# Side-chain replacements in a minibinder against a ChrR-like cupin

The target was a ChrR-like cupin domain-containing protein from unclassified Candidatus Rokubacteria: MIPAPVSLFVNAGDVAWTERRPGVSLKVLWEDPDGRHKAMLMRYAPGATIPRHRHLGDEQIFVLEGSVADDTGVCTAGNYARRPPGCLHSVVSETGALVFAVTSGPTEVL

The starting design was a helical minibinder of 81 residues: GLRRAARRVAERFVAELPRRYGLLSADEWYDKVRPGADAMMDEALRRAGVRPRDVSREEVKRALYDELEAAFAEFNRRAAQ

All structures and outcomes described here were computed, and none was verified by measurement.

The site included a charged stretch of the target, from Thr18 to Pro22, together with Lys38, Pro51 and the chain's end, from Pro106 to Leu110. On binder helix 2, Ala26 made a backbone hydrogen bond with target Thr107, and Asp27 paired with target Arg20 and Lys38. On helix 3, Lys61 paired with target Glu19, while Tyr65, Asp66 and Glu69 gathered around target Arg21. Each variant was made from, and compared with, the best design so far, called the baseline.

1. The Y21H and S25D variant was predicted to bind more strongly than the starting design. Binder position 21, in helix 1, had no steady target contact with either side chain. In the following loop, Ser25 had only grazed target Pro106 and Thr107, whereas Asp25 rested against Pro106. That closer fit may have helped, although neither replacement was tested alone. Both entered the baseline.

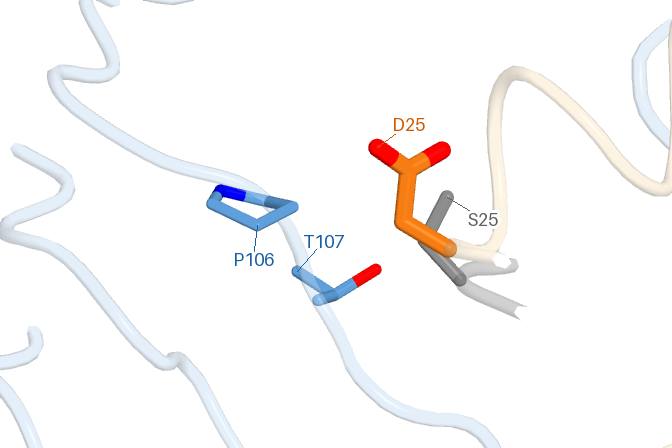
S25D is shown near target Pro106 and Thr107, with the old side chain gray, the new one orange and target residues blue. Only one of the repeated predictions is pictured each time, with dashes for its possible hydrogen bonds; some don't hold up in repeat predictions, and the text doesn't count them.

2. Applied to the baseline, E69D strongly disfavored predicted binding. Glu69, in binder helix 3, had formed a salt bridge with target Arg21, and the variant could not be placed reliably on the target. Aspartate keeps the charge but is one methylene shorter, which suggested that geometry mattered as well as charge. Glu69 stayed.

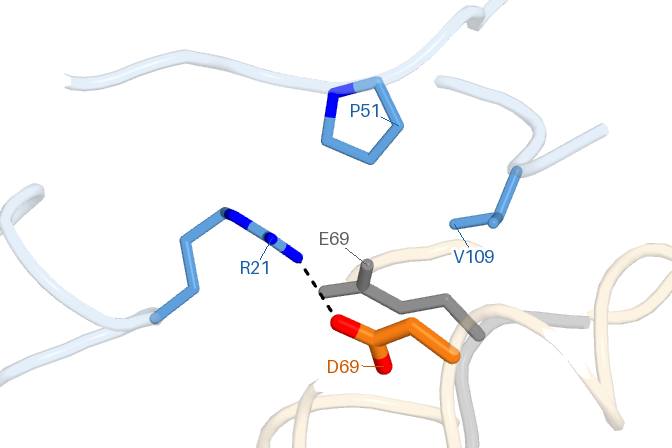
E69D is shown with target Arg21, Pro51 and Val109.

3. The F72I replacement helped modelled binding and was carried forward. Both side chains lay against target Val109 from binder helix 3, and elsewhere binder Leu23 gained contact with target Leu56. The smaller, branched isoleucine may have fitted beside the valine better than an aromatic ring did, while keeping the contact hydrophobic.

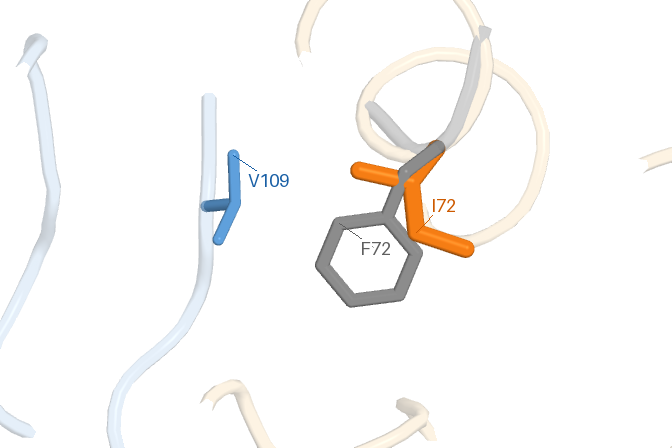
F72I is shown beside target Val109.

4. In the variant carrying R34L and E69L, computed binding was greatly diminished. Binder Arg34, in helix 2, had touched target Thr18 and hydrogen-bonded to the backbone of target Glu19, while binder Glu69 had engaged target Arg21 and Pro51. Leucine side chains can supply neither hydrogen bonds nor salt bridges, a plausible reason why no dependable complex emerged. The pair was discarded.

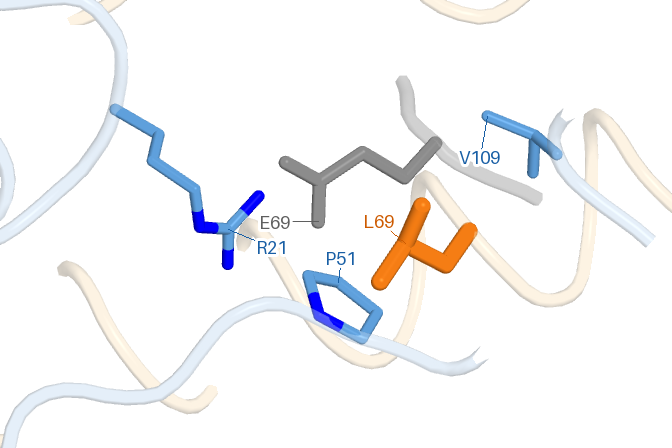
E69L is shown with target Arg21, Pro51 and Val109.

5. The binder was altered by L23S and I72Q, and its predicted grip loosened. Its loop residue Leu23 had leaned on target Leu56 and Glu108, whereas serine made no lasting contact. Gln72 still met target Val109, but set a polar amide beside a nonpolar group. Binder Glu58 also came close to the like-charged target Glu19. Poorer hydrophobic contact at either replaced position could have contributed, and neither replacement was kept.

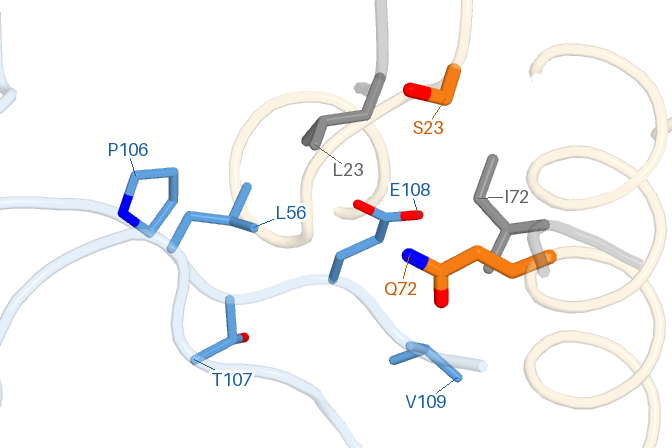
L23S and I72Q are shown with target Leu56 and Pro106 through Val109.

6. The D66N variant was predicted to bind about as well as the baseline, which remained in place. Asp66, in binder helix 3, had formed a salt bridge with target Arg21, which the neutral asparagine only brushed. This bridge appeared dispensable, perhaps because binder Glu69 could still offer the arginine a negative partner.

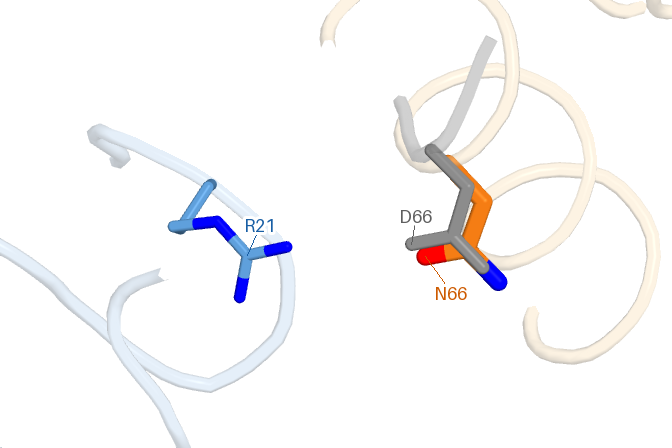
D66N is shown beside target Arg21.

7. Applied together, D25M and D27Y strongly disfavored modelled binding and were dropped. Binder Asp25 had contacted target Pro106 and hydrogen-bonded to the backbone of target Thr107, while binder Asp27 had bridged target Arg20 and Lys38. The variant had no well-defined position on the target. Exchanging small acids for bulky neutral groups near a basic patch was probably costly, although the share of each was unknown.

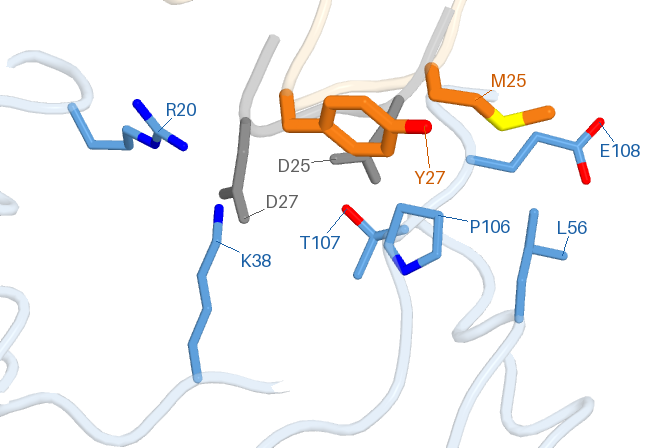
D25M and D27Y are shown with target residues including Arg20, Lys38, Pro106 and Thr107.

8. The N76E replacement severely hurt predicted binding and was rejected. Asn76, late in binder helix 3, had made only glancing contact with target Val109, yet the glutamate variant gave no trustworthy complex. So light a contact did not explain the loss, though a longer, charged side chain may have been hard to accommodate beside valine.

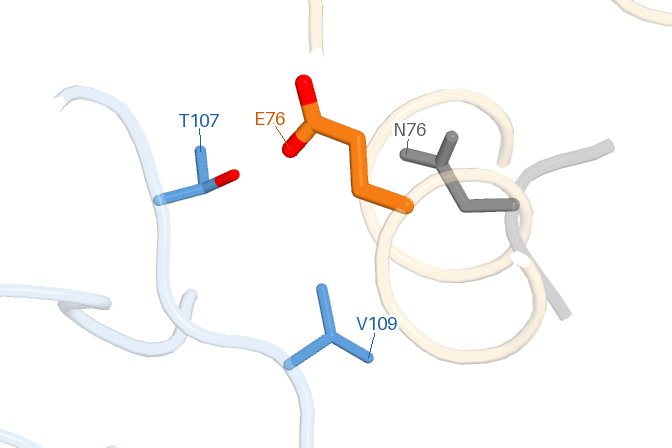
N76E is shown with target Thr107 and Val109.

9. With L23V and Y30N, computed binding was sharply diminished. Binder Leu23 had lain against target Leu56 and Glu108, and Tyr30, in binder helix 2, against target Arg20 and Arg21. Both new side chains were smaller, so lost packing surface was a reasonable inference, but the variant's placement was too uncertain to confirm it. The baseline stood.

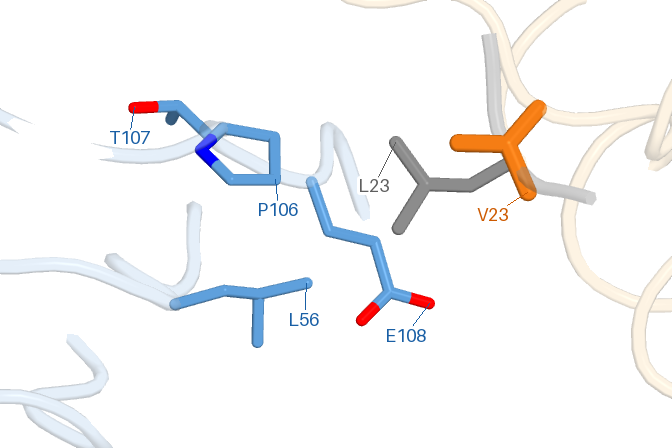
L23V is laid onto the earlier design's pose, near target Leu56 and Pro106 through Glu108.

10. The binder was altered by Y65Q, and its modelled grip loosened greatly. Tyr65, in helix 3, had rested on target Arg21 and Pro22, and no reliable arrangement was found with glutamine. An aromatic ring offers a broad face to arginine and proline, which a flexible amide probably could not reproduce. Tyr65 was retained.

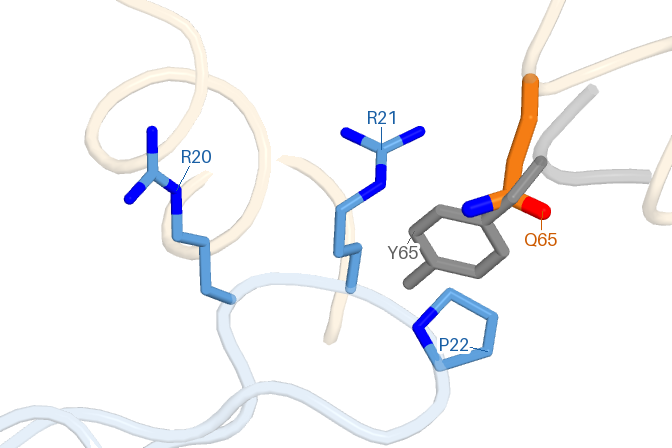
Y65Q is shown with target Arg20, Arg21 and Pro22.

11. The W29F variant was predicted to bind more strongly than the baseline, and succeeded it. Trp29, in binder helix 2, had touched target Val109 in the starting design, but by this stage had no steady target contact, and neither did Phe29. The contacts therefore left the gain unexplained.

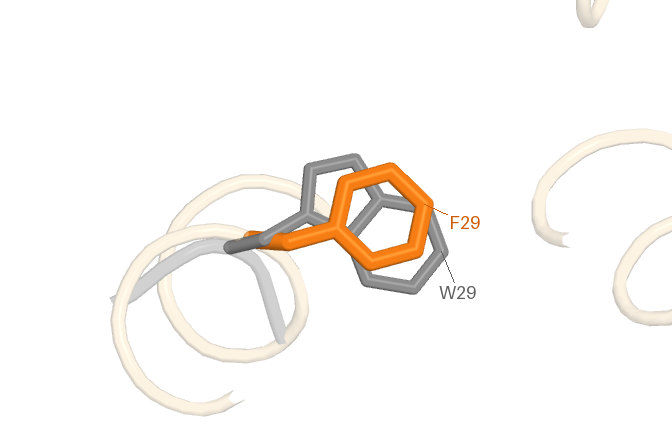
W29F is shown with no target residue close enough to be drawn.

12. Applied to the new baseline, Y30F strongly disfavored computed binding and was set aside. Binder Tyr30 had been lying against target Arg20, and removing only its hydroxyl left no credible bound arrangement. Tyr30 had hydrogen-bonded to target Arg21 in the starting design, hinting at a polar role, but that bond was absent from the baseline and the cause remained uncertain.

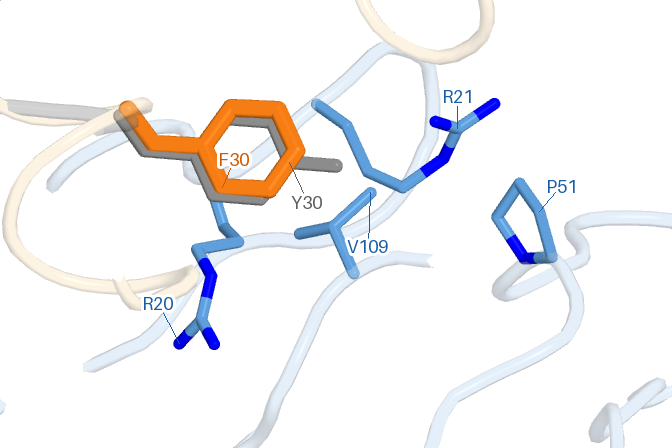
Y30F is shown with target Arg20, Arg21, Pro51 and Val109.

13. The E69R and R77D replacements badly hurt predicted binding and were not kept. Binder Glu69 had paired with target Arg21, and Arg77, near the end of binder helix 3, had hydrogen-bonded to the backbone of target Leu110. Reversing these charges would be expected to set arginine against arginine and remove a hydrogen-bond donor. Either could explain why the variant had no clear placement.

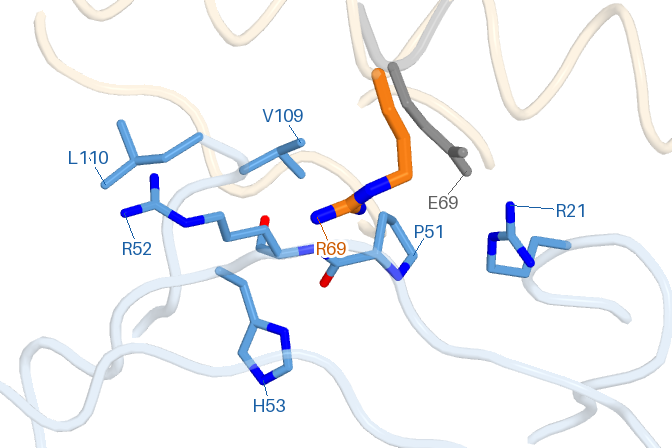
E69R is laid onto the earlier design's pose, near target residues including Arg21, Pro51, Val109 and Leu110.

14. In the D27E and K61F variant, modelled binding was greatly diminished, and the baseline was retained. Binder Asp27 had paired with target Arg20 and Lys38, while binder Lys61 had paired with target Glu19 and touched target Pro22. No convincing complex remained. The longer acid may have fitted poorly, or the loss of lysine's charge may have sufficed; the variant could not distinguish these possibilities.

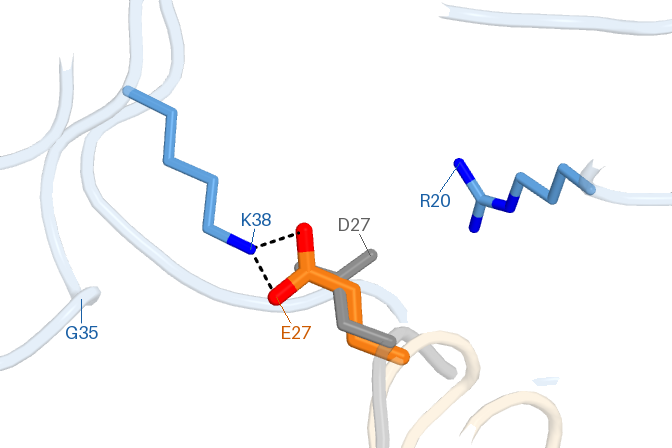
D27E is shown with target Arg20, Gly35 and Lys38.

15. The binder was altered by E69H, and its predicted grip became far looser. Glu69 had joined a salt bridge to target Arg21 with packing against target Pro51, whereas the variant could not be positioned with any certainty. Histidine is mostly neutral and presumably could not stand in for the carboxylate. It was rejected.

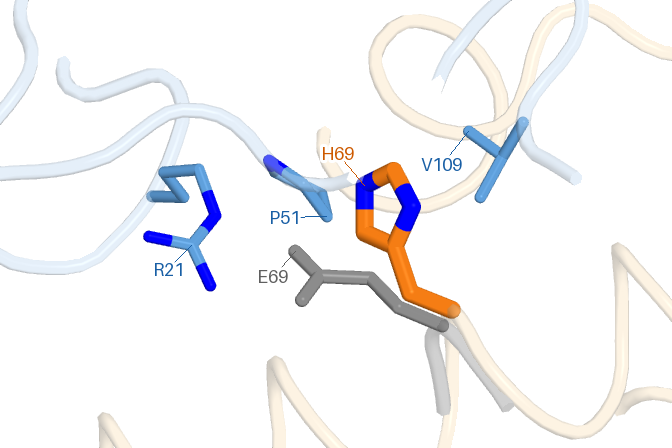
E69H is laid onto the earlier design's pose, near target Arg21, Pro51 and Val109.

16. The D27K variant was predicted to bind far more weakly than the baseline and was discarded. It put a positive side chain where binder Asp27 had complemented target Arg20 and Lys38. Repulsion in place of attraction was the likely reason that no reliable binding mode was found.

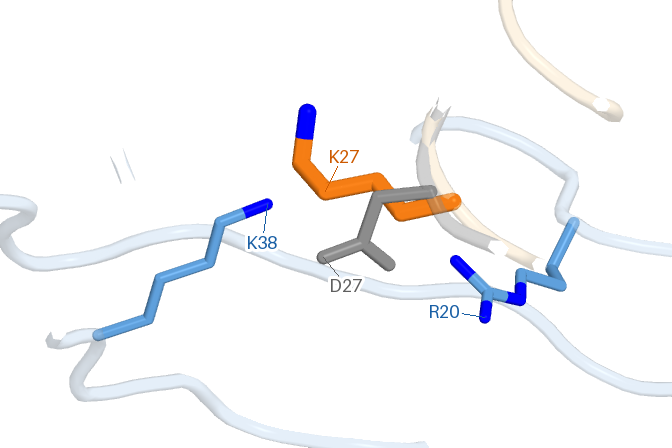
D27K is laid onto the earlier design's pose, near target Arg20 and Lys38.

17. Applied again, now to a baseline containing Ile72 and Phe29, E69D strongly disfavored computed binding. This time binder Asp69 kept both the salt bridge to target Arg21 and the contact with target Pro51, so the contacts alone did not explain the loss. The shorter side chain may have reached those partners only at some cost to the overall fit. Glu69 again stayed.

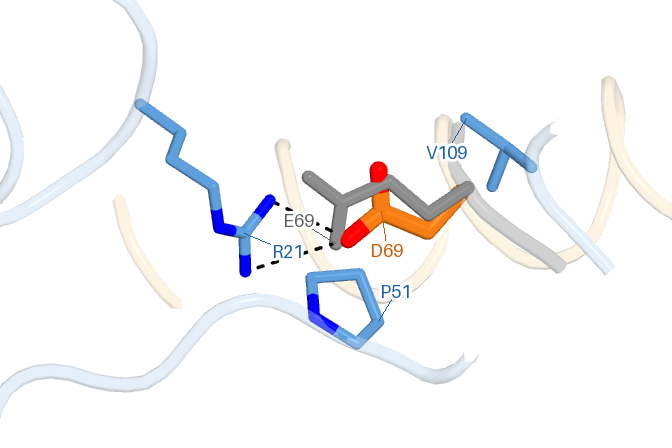
E69D is shown beside target Arg21, Pro51 and Val109.

18. The A26Q and E58D replacements hurt predicted binding and were dropped. Binder Gln26 preserved alanine's backbone bond and packing with target Thr107, and added a hydrogen bond to target Arg20 and contact with target Val109. In binder helix 3, Asp58 lost glutamate's marginal contact with target Pro22. Added contacts thus did not guarantee improvement, and the loss could not be assigned to either replacement.

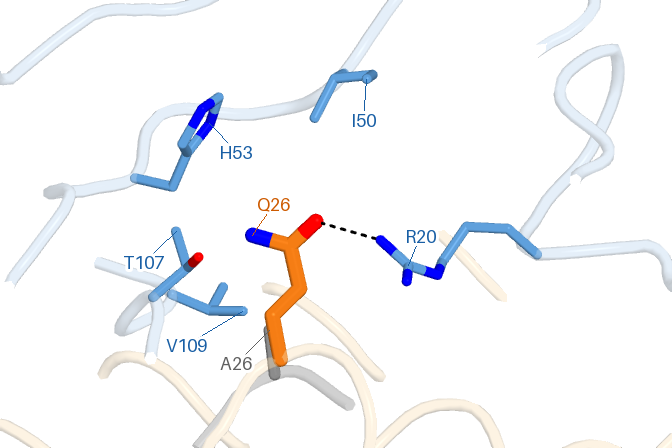
A26Q is shown with target residues including Arg20, Thr107 and Val109.

19. With P18A and A37V, modelled binding was enhanced, and both were kept. Neither binder position, in helices 1 and 2 respectively, made steady target contact before or after, so any benefit was presumably indirect. Alanine suits a helix better than proline does, and valine might have improved internal packing, but their effects were not separated.

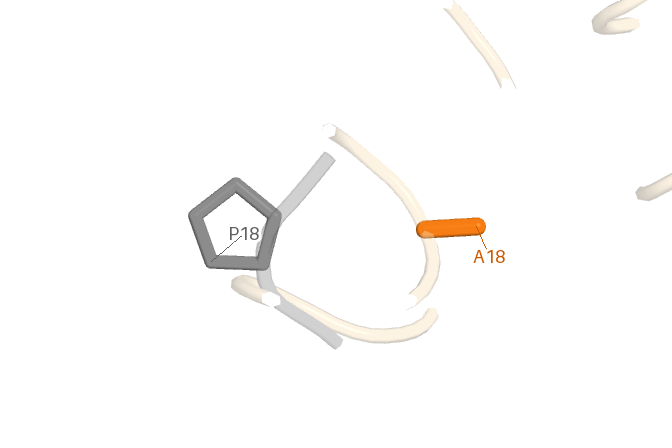
P18A is shown with the old binder laid onto the new pose and no target residue close enough to be drawn.

The best design overall carried P18A, Y21H, S25D, W29F, A37V and F72I: GLRRAARRVAERFVAELARRHGLLDADEFYDKVRPGVDAMMDEALRRAGVRPRDVSREEVKRALYDELEAAIAEFNRRAAQ

It was predicted to bind far better than the starting design, and its interface was modelled with confidence.

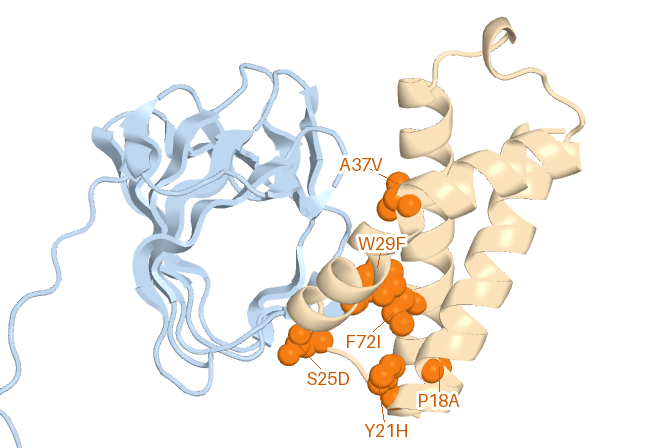
The final complex is shown with the target pale blue, the binder pale orange and the side chains that differ from the start as orange spheres.

The predictions favored a binder that met the target's basic residues with well-placed acids: Asp27 against target Arg20 and Lys38, and Glu69 against target Arg21. Lysine at position 27 was strongly disfavored, as were histidine and even aspartate at 69, whereas position 66 tolerated asparagine. They also favored binder tyrosines, Tyr65 against target Arg21 and Pro22, and Tyr30, with its hydroxyl, against target Arg20. Binder Lys61 complemented target Glu19, although its contribution was never isolated.

Along the end of the target chain, the favored design set Asp25 against target Pro106, Ala26 against target Thr107, and the nonpolar Ile72 and Ala73 against target Val109. Binder Asn76 and Arg77 hydrogen-bonded to the target backbone at Val109 and Leu110 respectively, and glutamate at 76 was a replacement to avoid. Overall, the predictions favored preserving the charged and aromatic center of the interface while refining its edges and the binder positions outside it.